# An antibody interface on a bacterial pathogenicity locus protein

The surface covered by this antibody Fv consisted of helices and a connecting loop, with charged side chains lying among aromatic and other nonpolar ones. It belonged to a bacterial protein annotated as Pathogenicity locus. All structures and binding effects described here were computed, not measured.

Target sequence: MLQKEKNRTGDLQKIPGVGANMEQYLQNIGIHCIADLKGKDPEELYHLDCLKKGFQEDRCVLYVFRCAVYFAEHEQHENG

Starting antibody: VH: EVQLVQSGAEVKKPGASVKVSCKASGYTFTDHIIYWVRQAPGQGLEWIGEIEPKFGMTNFNEKFKSRATLTVDTSTSTAYLELSSLRSEDTAVYYCARDGSEDYWGQGTLVTVSS VL: DIQMTQSPSSLSASVGDRVTITCKASQNVYFFGAWFQQKPGKAPKGLIRSATSLESGVPSRFSGSGSGTDFTLTISSLQPEDFATYYCQQGLSLSMTFGQGTKVEIK

Structure prediction before any mutation:
Amino acid sequence: MLQKEKNRTGDLQKIPGVGANMEQYLQNIGIHCIADLKGKDPEELYHLDCLKKGFQEDRCVLYVFRCAVYFAEHEQHENG
Amino acid sequence: EVQLVQSGAEVKKPGASVKVSCKASGYTFTDHIIYWVRQAPGQGLEWIGEIEPKFGMTNFNEKFKSRATLTVDTSTSTAYLELSSLRSEDTAVYYCARDGSEDYWGQGTLVTVSS
Amino acid sequence: DIQMTQSPSSLSASVGDRVTITCKASQNVYFFGAWFQQKPGKAPKGLIRSATSLESGVPSRFSGSGSGTDFTLTISSLQPEDFATYYCQQGLSLSMTFGQGTKVEIK
Repeated sequence: MLQKEKNRTGDLQKIPGVGANMEQYLQNIGIHCIADLKGKDPEELYHLDCLKKGFQEDRCVLYVFRCAVYFAEHEQHENG
Repeated sequence: EVQLVQSGAEVKKPGASVKVSCKASGYTFTDHIIYWVRQAPGQGLEWIGEIEPKFGMTNFNEKFKSRATLTVDTSTSTAYLELSSLRSEDTAVYYCARDGSEDYWGQGTLVTVSS
Repeated sequence: DIQMTQSPSSLSASVGDRVTITCKASQNVYFFGAWFQQKPGKAPKGLIRSATSLESGVPSRFSGSGSGTDFTLTISSLQPEDFATYYCQQGLSLSMTFGQGTKVEIK
């Protein structure tokens, strides 16, 4: 289970605005691949990230999560 | 050093529009949200909305959503608030501010709406 | 919208006094509370973020506490430069809201 999800490391970084730090933020709240973002609420993801860390993140993180969910829900993100 | 420098005071008639600028310096403009707050004379602070400068994404206080427009020019590191259909109750000091772990504010722009 | 209600609306205090300002949210905002200071003719200045975290350069006599619906700003020993209006703020919702302010005046 964990090894299979870990083998998708770097998949999330295909999303515009998602580097290594943002990938870790997503992984910490249970998002391990692009498919995991489909149907998610970006505001809820932002709240979960803040709650898990115990402090309010810069609101730019919310907008990266908006972009990430949008990217995941457009199934052709690999056609570049 | 981080600075937010706003455009000068404006006097407008009811029904007009105003556009306030906020020029940022001392940091990477696209790394931080710019939000806008106003303060009517003798009153408290009222959040208007915010803009994410990399992609131009916005959120607004519902009260202003139909009349407020937020934009950025990343080539000049400048954020803009445009407020249309002005009323006398829109008379206020308008502030831009940078969101983040450190808090930075512009000096404020007085907008006076009178007939 | 989440309402933020401050208490008191104003207070008079002497240099050296311990000052406590409270803020009540109309619903749970977890730790998404903040405090700002504003002096006449100046822009607000952030003091406390995430309910308890001092912003950079803020003197240690300022502290924040609380979570959920009840937040407190404390000034342990009031200084002459602390006479100002203080605002609480919630950042949980997309539409941030501020308290109505507490004016701290010299006695």

Numbering runs sequentially along each chain. Antibody residues are labelled heavy-chain or light-chain, and all others belong to the target. Each variant was made from and compared with the baseline, the best design up to that point.

## Around Asp58 and the flanking helices

With threonine in place of heavy-chain Ile33 and proline in place of heavy-chain Ser101, predicted binding went down. The threonine traded packing against Arg59, Cys60 and Tyr63 for hydrogen bonds to Asp58 and Cys60. Proline, which has no backbone NH, lost the serine's backbone bond to Asp58. Either loss could have mattered.

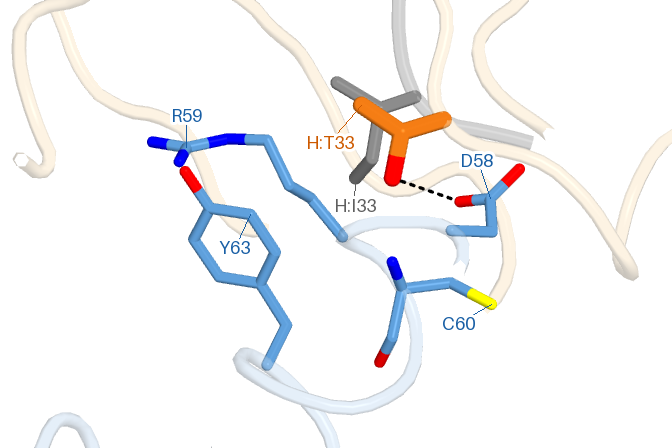
Threonine (orange) in place of heavy-chain Ile33 (gray), with target Asp58, Arg59, Cys60 and Tyr63 (blue). Throughout, dashed lines are the polar contacts of just the one model drawn; a bond that most other predictions lack is treated as absent in the text.

Tyrosine in place of light-chain Arg49, with aspartate in place of light-chain Ser93, amounted to a large predicted downgrade. The arginine had only grazed Gln56, Glu57 and Asp58, and the serine Glu43 and Arg59. The variant could not be placed reliably, but making the antibody more negative near acidic residues may have caused repulsion.

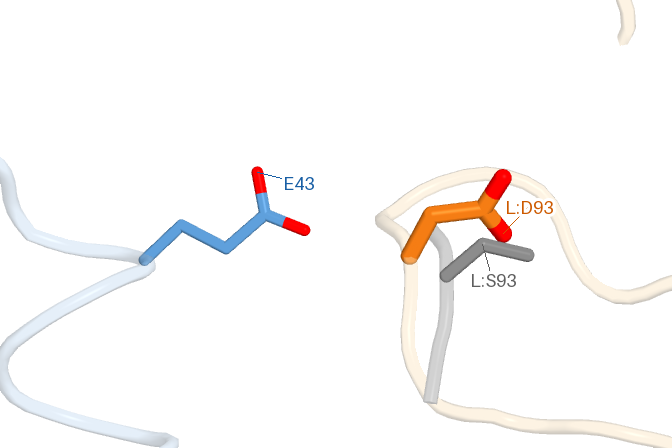
Aspartate in place of light-chain Ser93, with target Glu43.

For the binder carrying threonine in place of heavy-chain Gly100 and tryptophan in place of light-chain Phe32, modelled association was strongly disfavored. The glycine had lain at the edge of Asp58, and the phenylalanine against His47, Cys50 and Gln56. Both replacements added bulk, although without a dependable structure, crowding remained a guess.

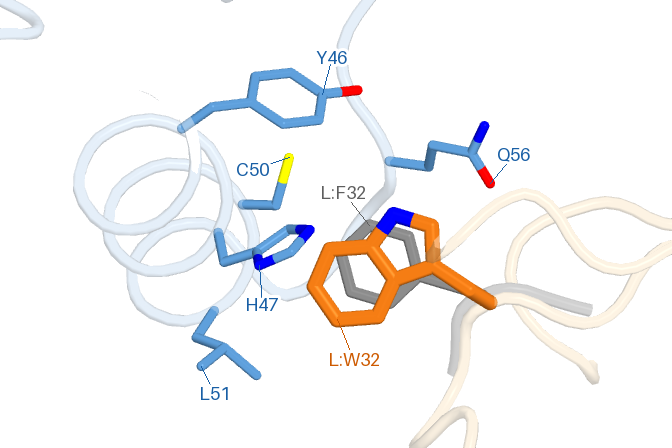
Tryptophan in place of light-chain Phe32, with target Tyr46, His47, Cys50, Leu51 and Gln56.

The binder was altered by valine in place of heavy-chain Ile33 and threonine in place of light-chain Gly91. Its predicted grip tightened. Valine preserved the packing against Arg59, Cys60 and Tyr63, while threonine hydrogen-bonded through backbone and side chain to Gln56, which glycine had scarcely reached. Those bonds offered a plausible explanation, though neither mutation was tested alone. Both entered the baseline.

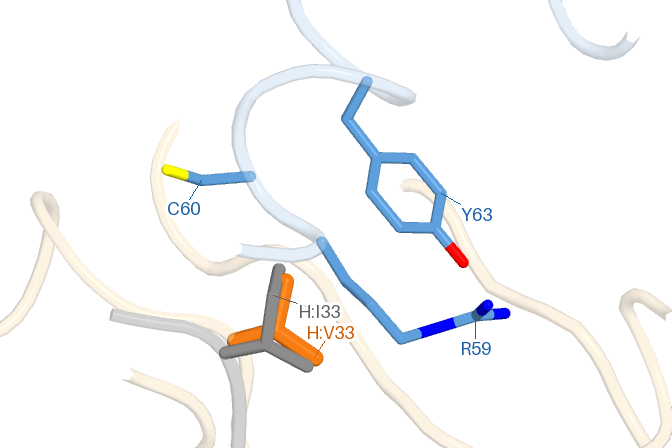
Valine in place of heavy-chain Ile33, with target Arg59, Cys60 and Tyr63.

## The target loop and the Tyr63 helix

The affinity prediction for leucine in place of both heavy-chain Asp99 and light-chain Ser50 was a steep decline from the baseline. The aspartate had hydrogen-bonded to the backbone of Arg59, and the serine to that of Gln56. No trustworthy complex emerged, perhaps because leucine side chains cannot form such bonds.

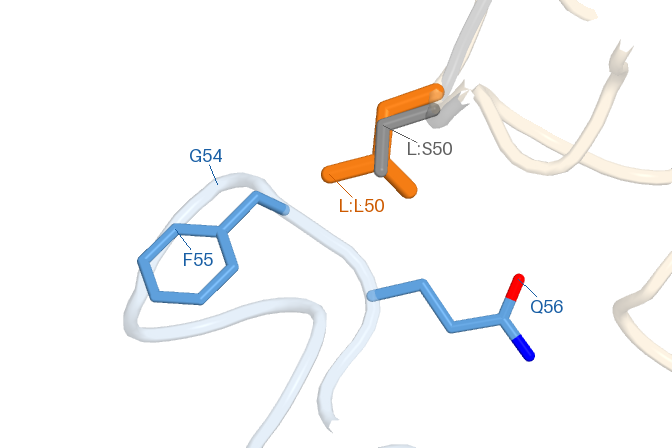
Leucine in place of light-chain Ser50, laid onto the baseline's pose, with target Gly54, Phe55 and Gln56.

Alanine in place of heavy-chain Met57, with asparagine in place of heavy-chain Asp99, seemed to hurt predicted binding. Asparagine kept the Arg59 contacts and removed a negative charge beside Asp58. Alanine still met Tyr63 but fell short of Arg66 and Cys67, which was the likelier cost.

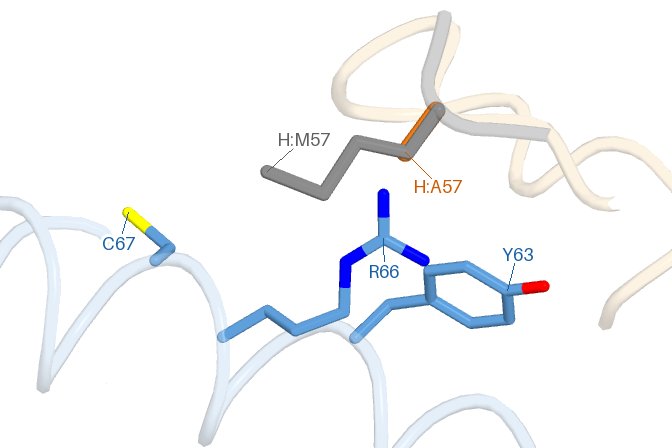
Alanine in place of heavy-chain Met57, with target Tyr63, Arg66 and Cys67.

With phenylalanine in place of heavy-chain Met57 and tyrosine in place of light-chain Phe31, computed binding went down. Phenylalanine retained methionine's partners. Tyrosine gained hydrogen bonds to the target backbone at Cys50, Leu51 and Phe55, but stopped packing against Cys50, and nearby light-chain residues also lost packing. The new bonds apparently did not repay those losses.

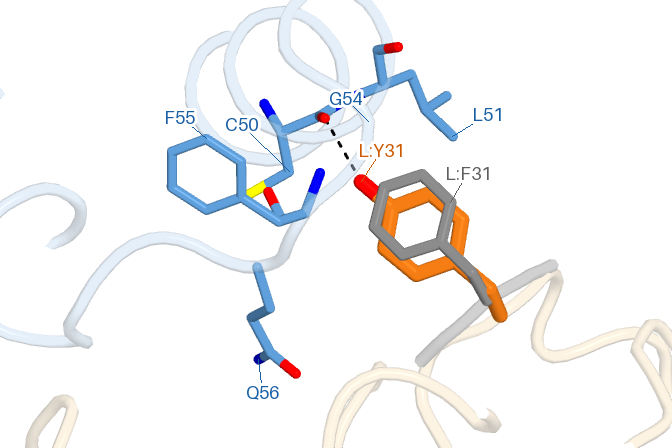
Tyrosine in place of light-chain Phe31, with target Cys50, Leu51, Gly54, Phe55 and Gln56.

Methionine in place of heavy-chain Glu52, with alanine in place of light-chain Phe32, counted as roughly neutral for predicted binding. Alanine gave up the ring's contacts with His47, Cys50 and Leu51 and hardly reached Gln56. Methionine kept Tyr63 and added Cys60, so a gain may have offset a loss.

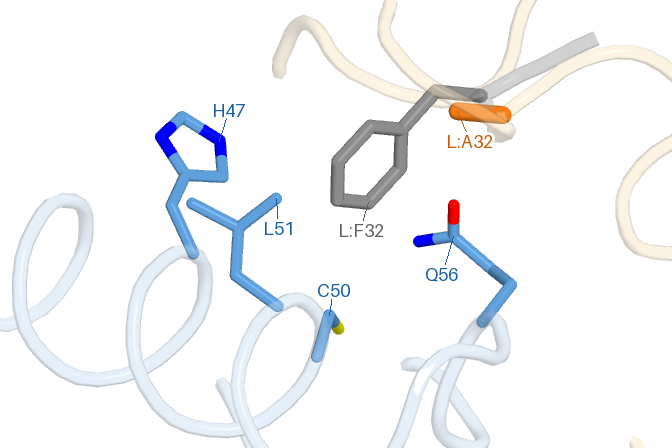
Alanine in place of light-chain Phe32, with target His47, Cys50, Leu51 and Gln56.

For the variant carrying threonine in place of heavy-chain Glu52 and leucine in place of light-chain Ser50, predicted association was heavily disfavored. The glutamate had rested against Tyr63, and the serine against target Phe55 while bonding to Gln56. Again a variant with this leucine could not be positioned with confidence, suggesting that the site suited a small polar residue.

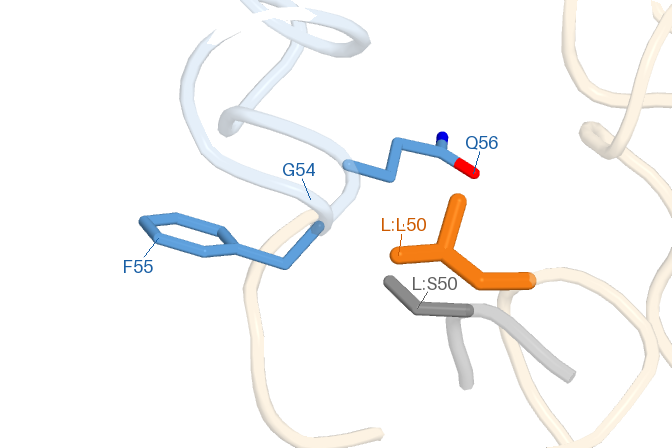
Leucine in place of light-chain Ser50, with target Gly54, Phe55 and Gln56.

## The patch between His47 and Gln56

The binder received arginine in place of heavy-chain Gly100 and tryptophan in place of light-chain Phe32. Its modelled grip loosened greatly. Arginine formed no salt bridge with Asp58 and merely brushed Gln56. Tryptophan exchanged His47 for target Phe55, while light-chain Phe31 lost Cys50 and Leu51, as though the larger ring had displaced its neighbor.

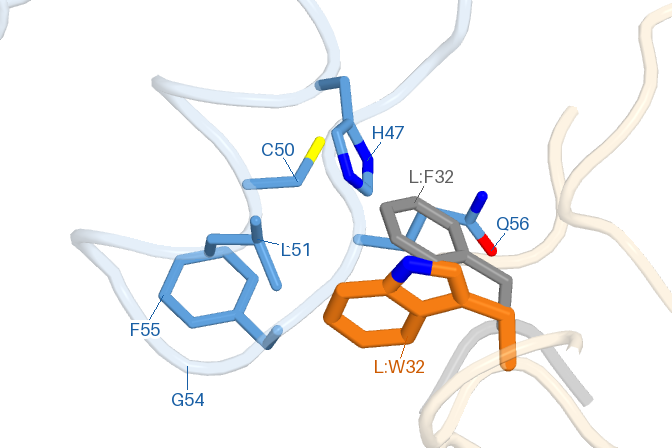
Tryptophan in place of light-chain Phe32, with target His47, Cys50, Leu51, Phe55 and Gln56.

For serine in place of light-chain Phe32 and glycine in place of light-chain Thr91, computed affinity declined from the baseline. The aromatic packing and threonine's side-chain bond to Gln56 disappeared, as did the bond from light-chain Leu92 to His47. New backbone bonds to Arg59 and Glu43 seemingly could not compensate.

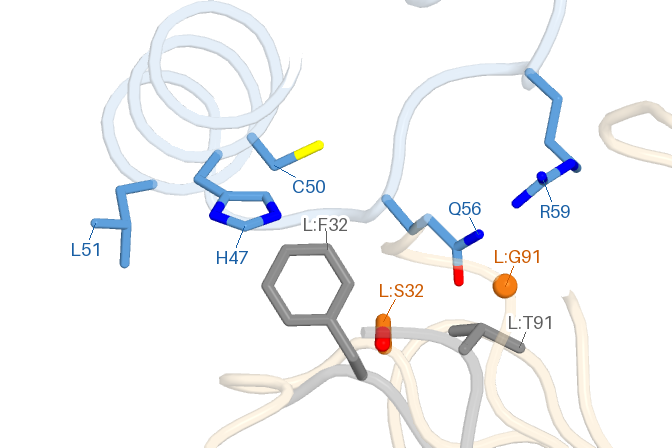
Serine and glycine in place of light-chain Phe32 and Thr91, with target His47, Cys50, Leu51, Gln56 and Arg59.

Methionine in place of heavy-chain Glu52, with asparagine in place of light-chain Phe32, seemed binding-neutral in the prediction. Like alanine earlier, asparagine kept only a faint contact with Gln56, while methionine again reached Cys60. The repetition supported the idea of a trade between the two sites.

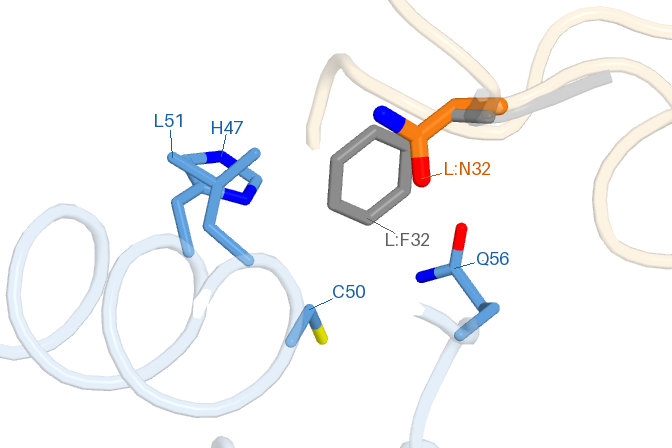
Asparagine in place of light-chain Phe32, with target His47, Cys50, Leu51 and Gln56.

## The heavy-chain face from Asp58 to Cys67

With methionine in place of heavy-chain Asn59 and lysine in place of heavy-chain Ser101, predicted binding stayed about level. The asparagine's hydrogen bond to Tyr63 and the serine's backbone bond to Asp58 gave way to glancing contacts. Neither bond therefore appeared essential, and lysine found no salt bridge.

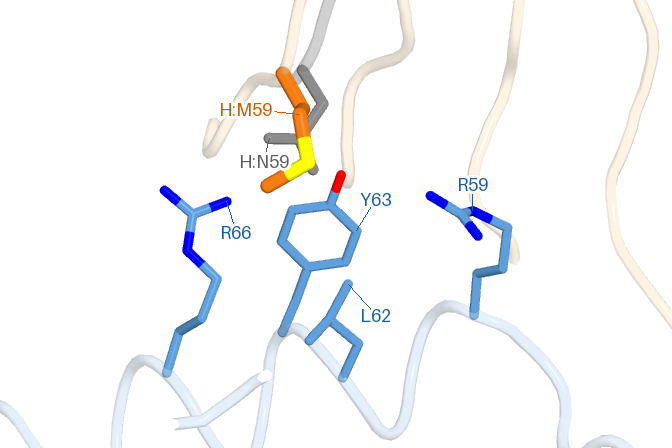
Methionine in place of heavy-chain Asn59, with target Arg59, Leu62, Tyr63 and Arg66.

Leucine in place of both heavy-chain Phe55 and light-chain Gly33 was a predicted upgrade to binding. The contacts did not explain it: the heavy-chain leucine touched Cys67 less than phenylalanine had, and the light-chain position had no stable target contact before or after. Both mutations were carried forward.

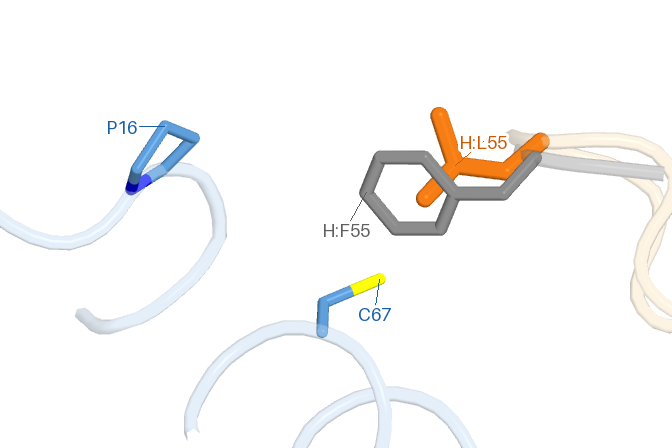
Leucine in place of heavy-chain Phe55, with target Pro16 and Cys67.

For the binder carrying phenylalanine in place of heavy-chain Glu52 and asparagine in place of heavy-chain Asp99, modelled association was favored over the baseline. The ring covered Cys60 as well as Tyr63. Asparagine kept the bond to the Arg59 backbone without holding a like charge near Asp58. Added packing, relieved repulsion or both may have helped, and the pair joined the baseline.

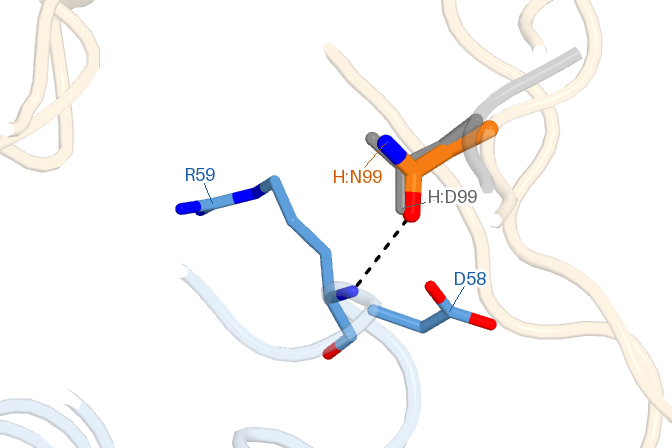
Asparagine in place of heavy-chain Asp99, with target Asp58 and Arg59.

## Glu43 and the surroundings of Arg59

The binder was given asparagine in place of light-chain Ser93 and aspartate in place of light-chain Leu94. Its predicted grip remained much as it was. Asparagine, like serine, only skimmed Glu43, and aspartate lost most of leucine's contact with that residue. This edge appeared fairly tolerant.

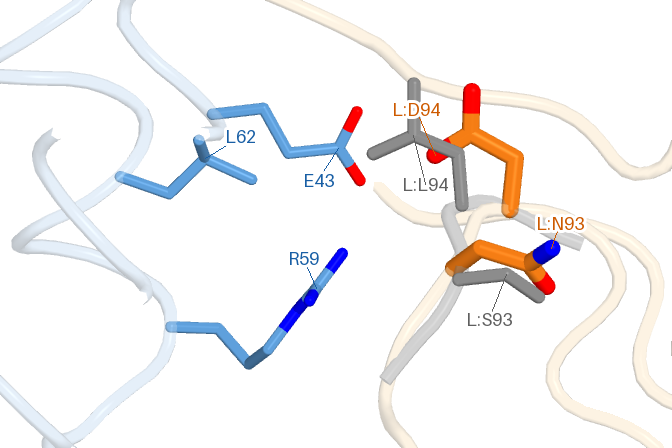
Asparagine and aspartate in place of light-chain Ser93 and Leu94, with target Glu43, Arg59 and Leu62.

The affinity prediction for isoleucine in place of heavy-chain Gly100 and proline in place of light-chain Leu94 was a sharp decline. Proline lost Glu43. Isoleucine packed against Asp58, but heavy-chain Asn99 let go of Arg59 and heavy-chain Ser101 lost its bond to Asp58. The glycine may have allowed a loop shape that larger residues could not.

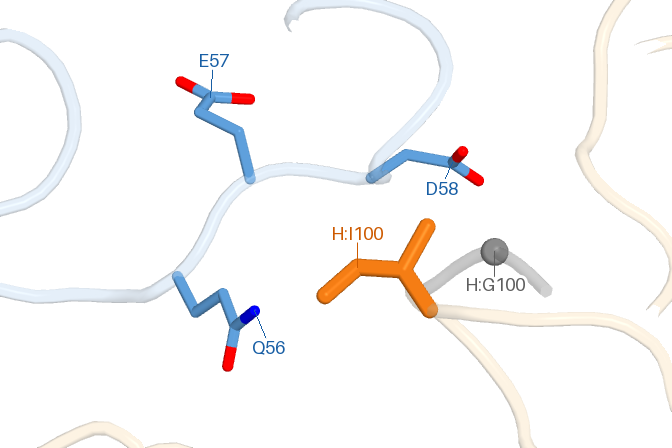
Isoleucine in place of heavy-chain Gly100, with target Gln56, Glu57 and Asp58.

Leucine in place of heavy-chain Val33, with serine in place of light-chain Phe32, seemed to hurt computed binding severely. Serine replaced the ring's broad packing with a hydrogen bond to Gln56. Leucine kept valine's partners, yet heavy-chain Asn99 lost its hold on Arg59, possibly because the differently branched side chain disturbed the fit.

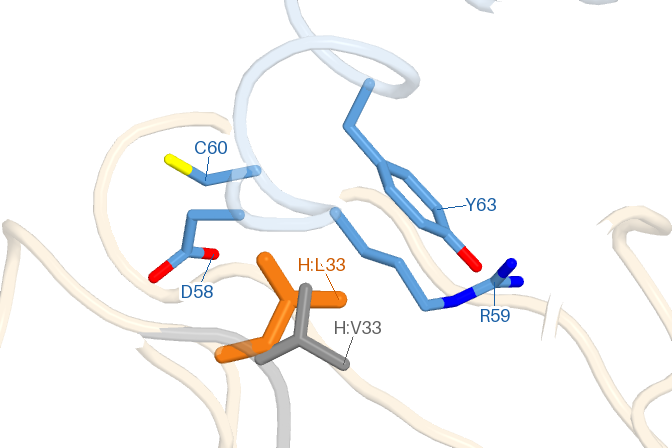
Leucine in place of heavy-chain Val33, with target Asp58, Arg59, Cys60 and Tyr63.

## The whole interface

The best design combined heavy-chain Val33, Phe52, Leu55 and Asn99 with light-chain Leu33 and Thr91. It was predicted to bind far better than the starting antibody, and its interface was modelled with confidence.

Final sequence: VH: EVQLVQSGAEVKKPGASVKVSCKASGYTFTDHVIYWVRQAPGQGLEWIGEIFPKLGMTNFNEKFKSRATLTVDTSTSTAYLELSSLRSEDTAVYYCARNGSEDYWGQGTLVTVSS VL: DIQMTQSPSSLSASVGDRVTITCKASQNVYFFLAWFQQKPGKAPKGLIRSATSLESGVPSRFSGSGSGTDFTLTISSLQPEDFATYYCQQTLSLSMTFGQGTKVEIK

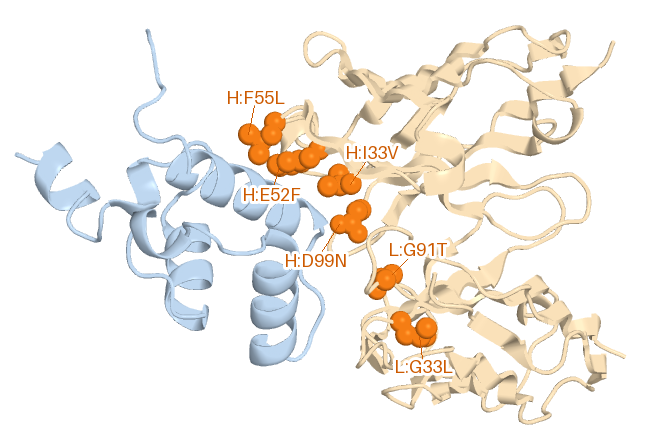
The final complex, with the target pale blue, the binder pale orange and the mutated side chains as orange spheres.

Around Arg59, Cys60 and Tyr63, the predictions favored nonpolar cover from a compact valine at heavy-chain position 33 and a phenylalanine at heavy-chain position 52. Heavy-chain Glu50 supplied a salt bridge to Arg59, neutral heavy-chain Asn99 bonded to its backbone, and flexible heavy-chain Met57 reached Arg66 and Cys67. From His47 to Gln56, they favored phenylalanines at light-chain positions 31 and 32, with small hydrogen-bonding residues, light-chain Ser50 and Thr91, holding Gln56.

Because mutations came in pairs, these preferences remained inferences. The predictions argued most consistently against replacing heavy-chain Gly100, or putting leucine at light-chain position 50 or tryptophan at light-chain position 32. More broadly, they favored hydrogen bonds that were added to existing packing over those gained at its expense.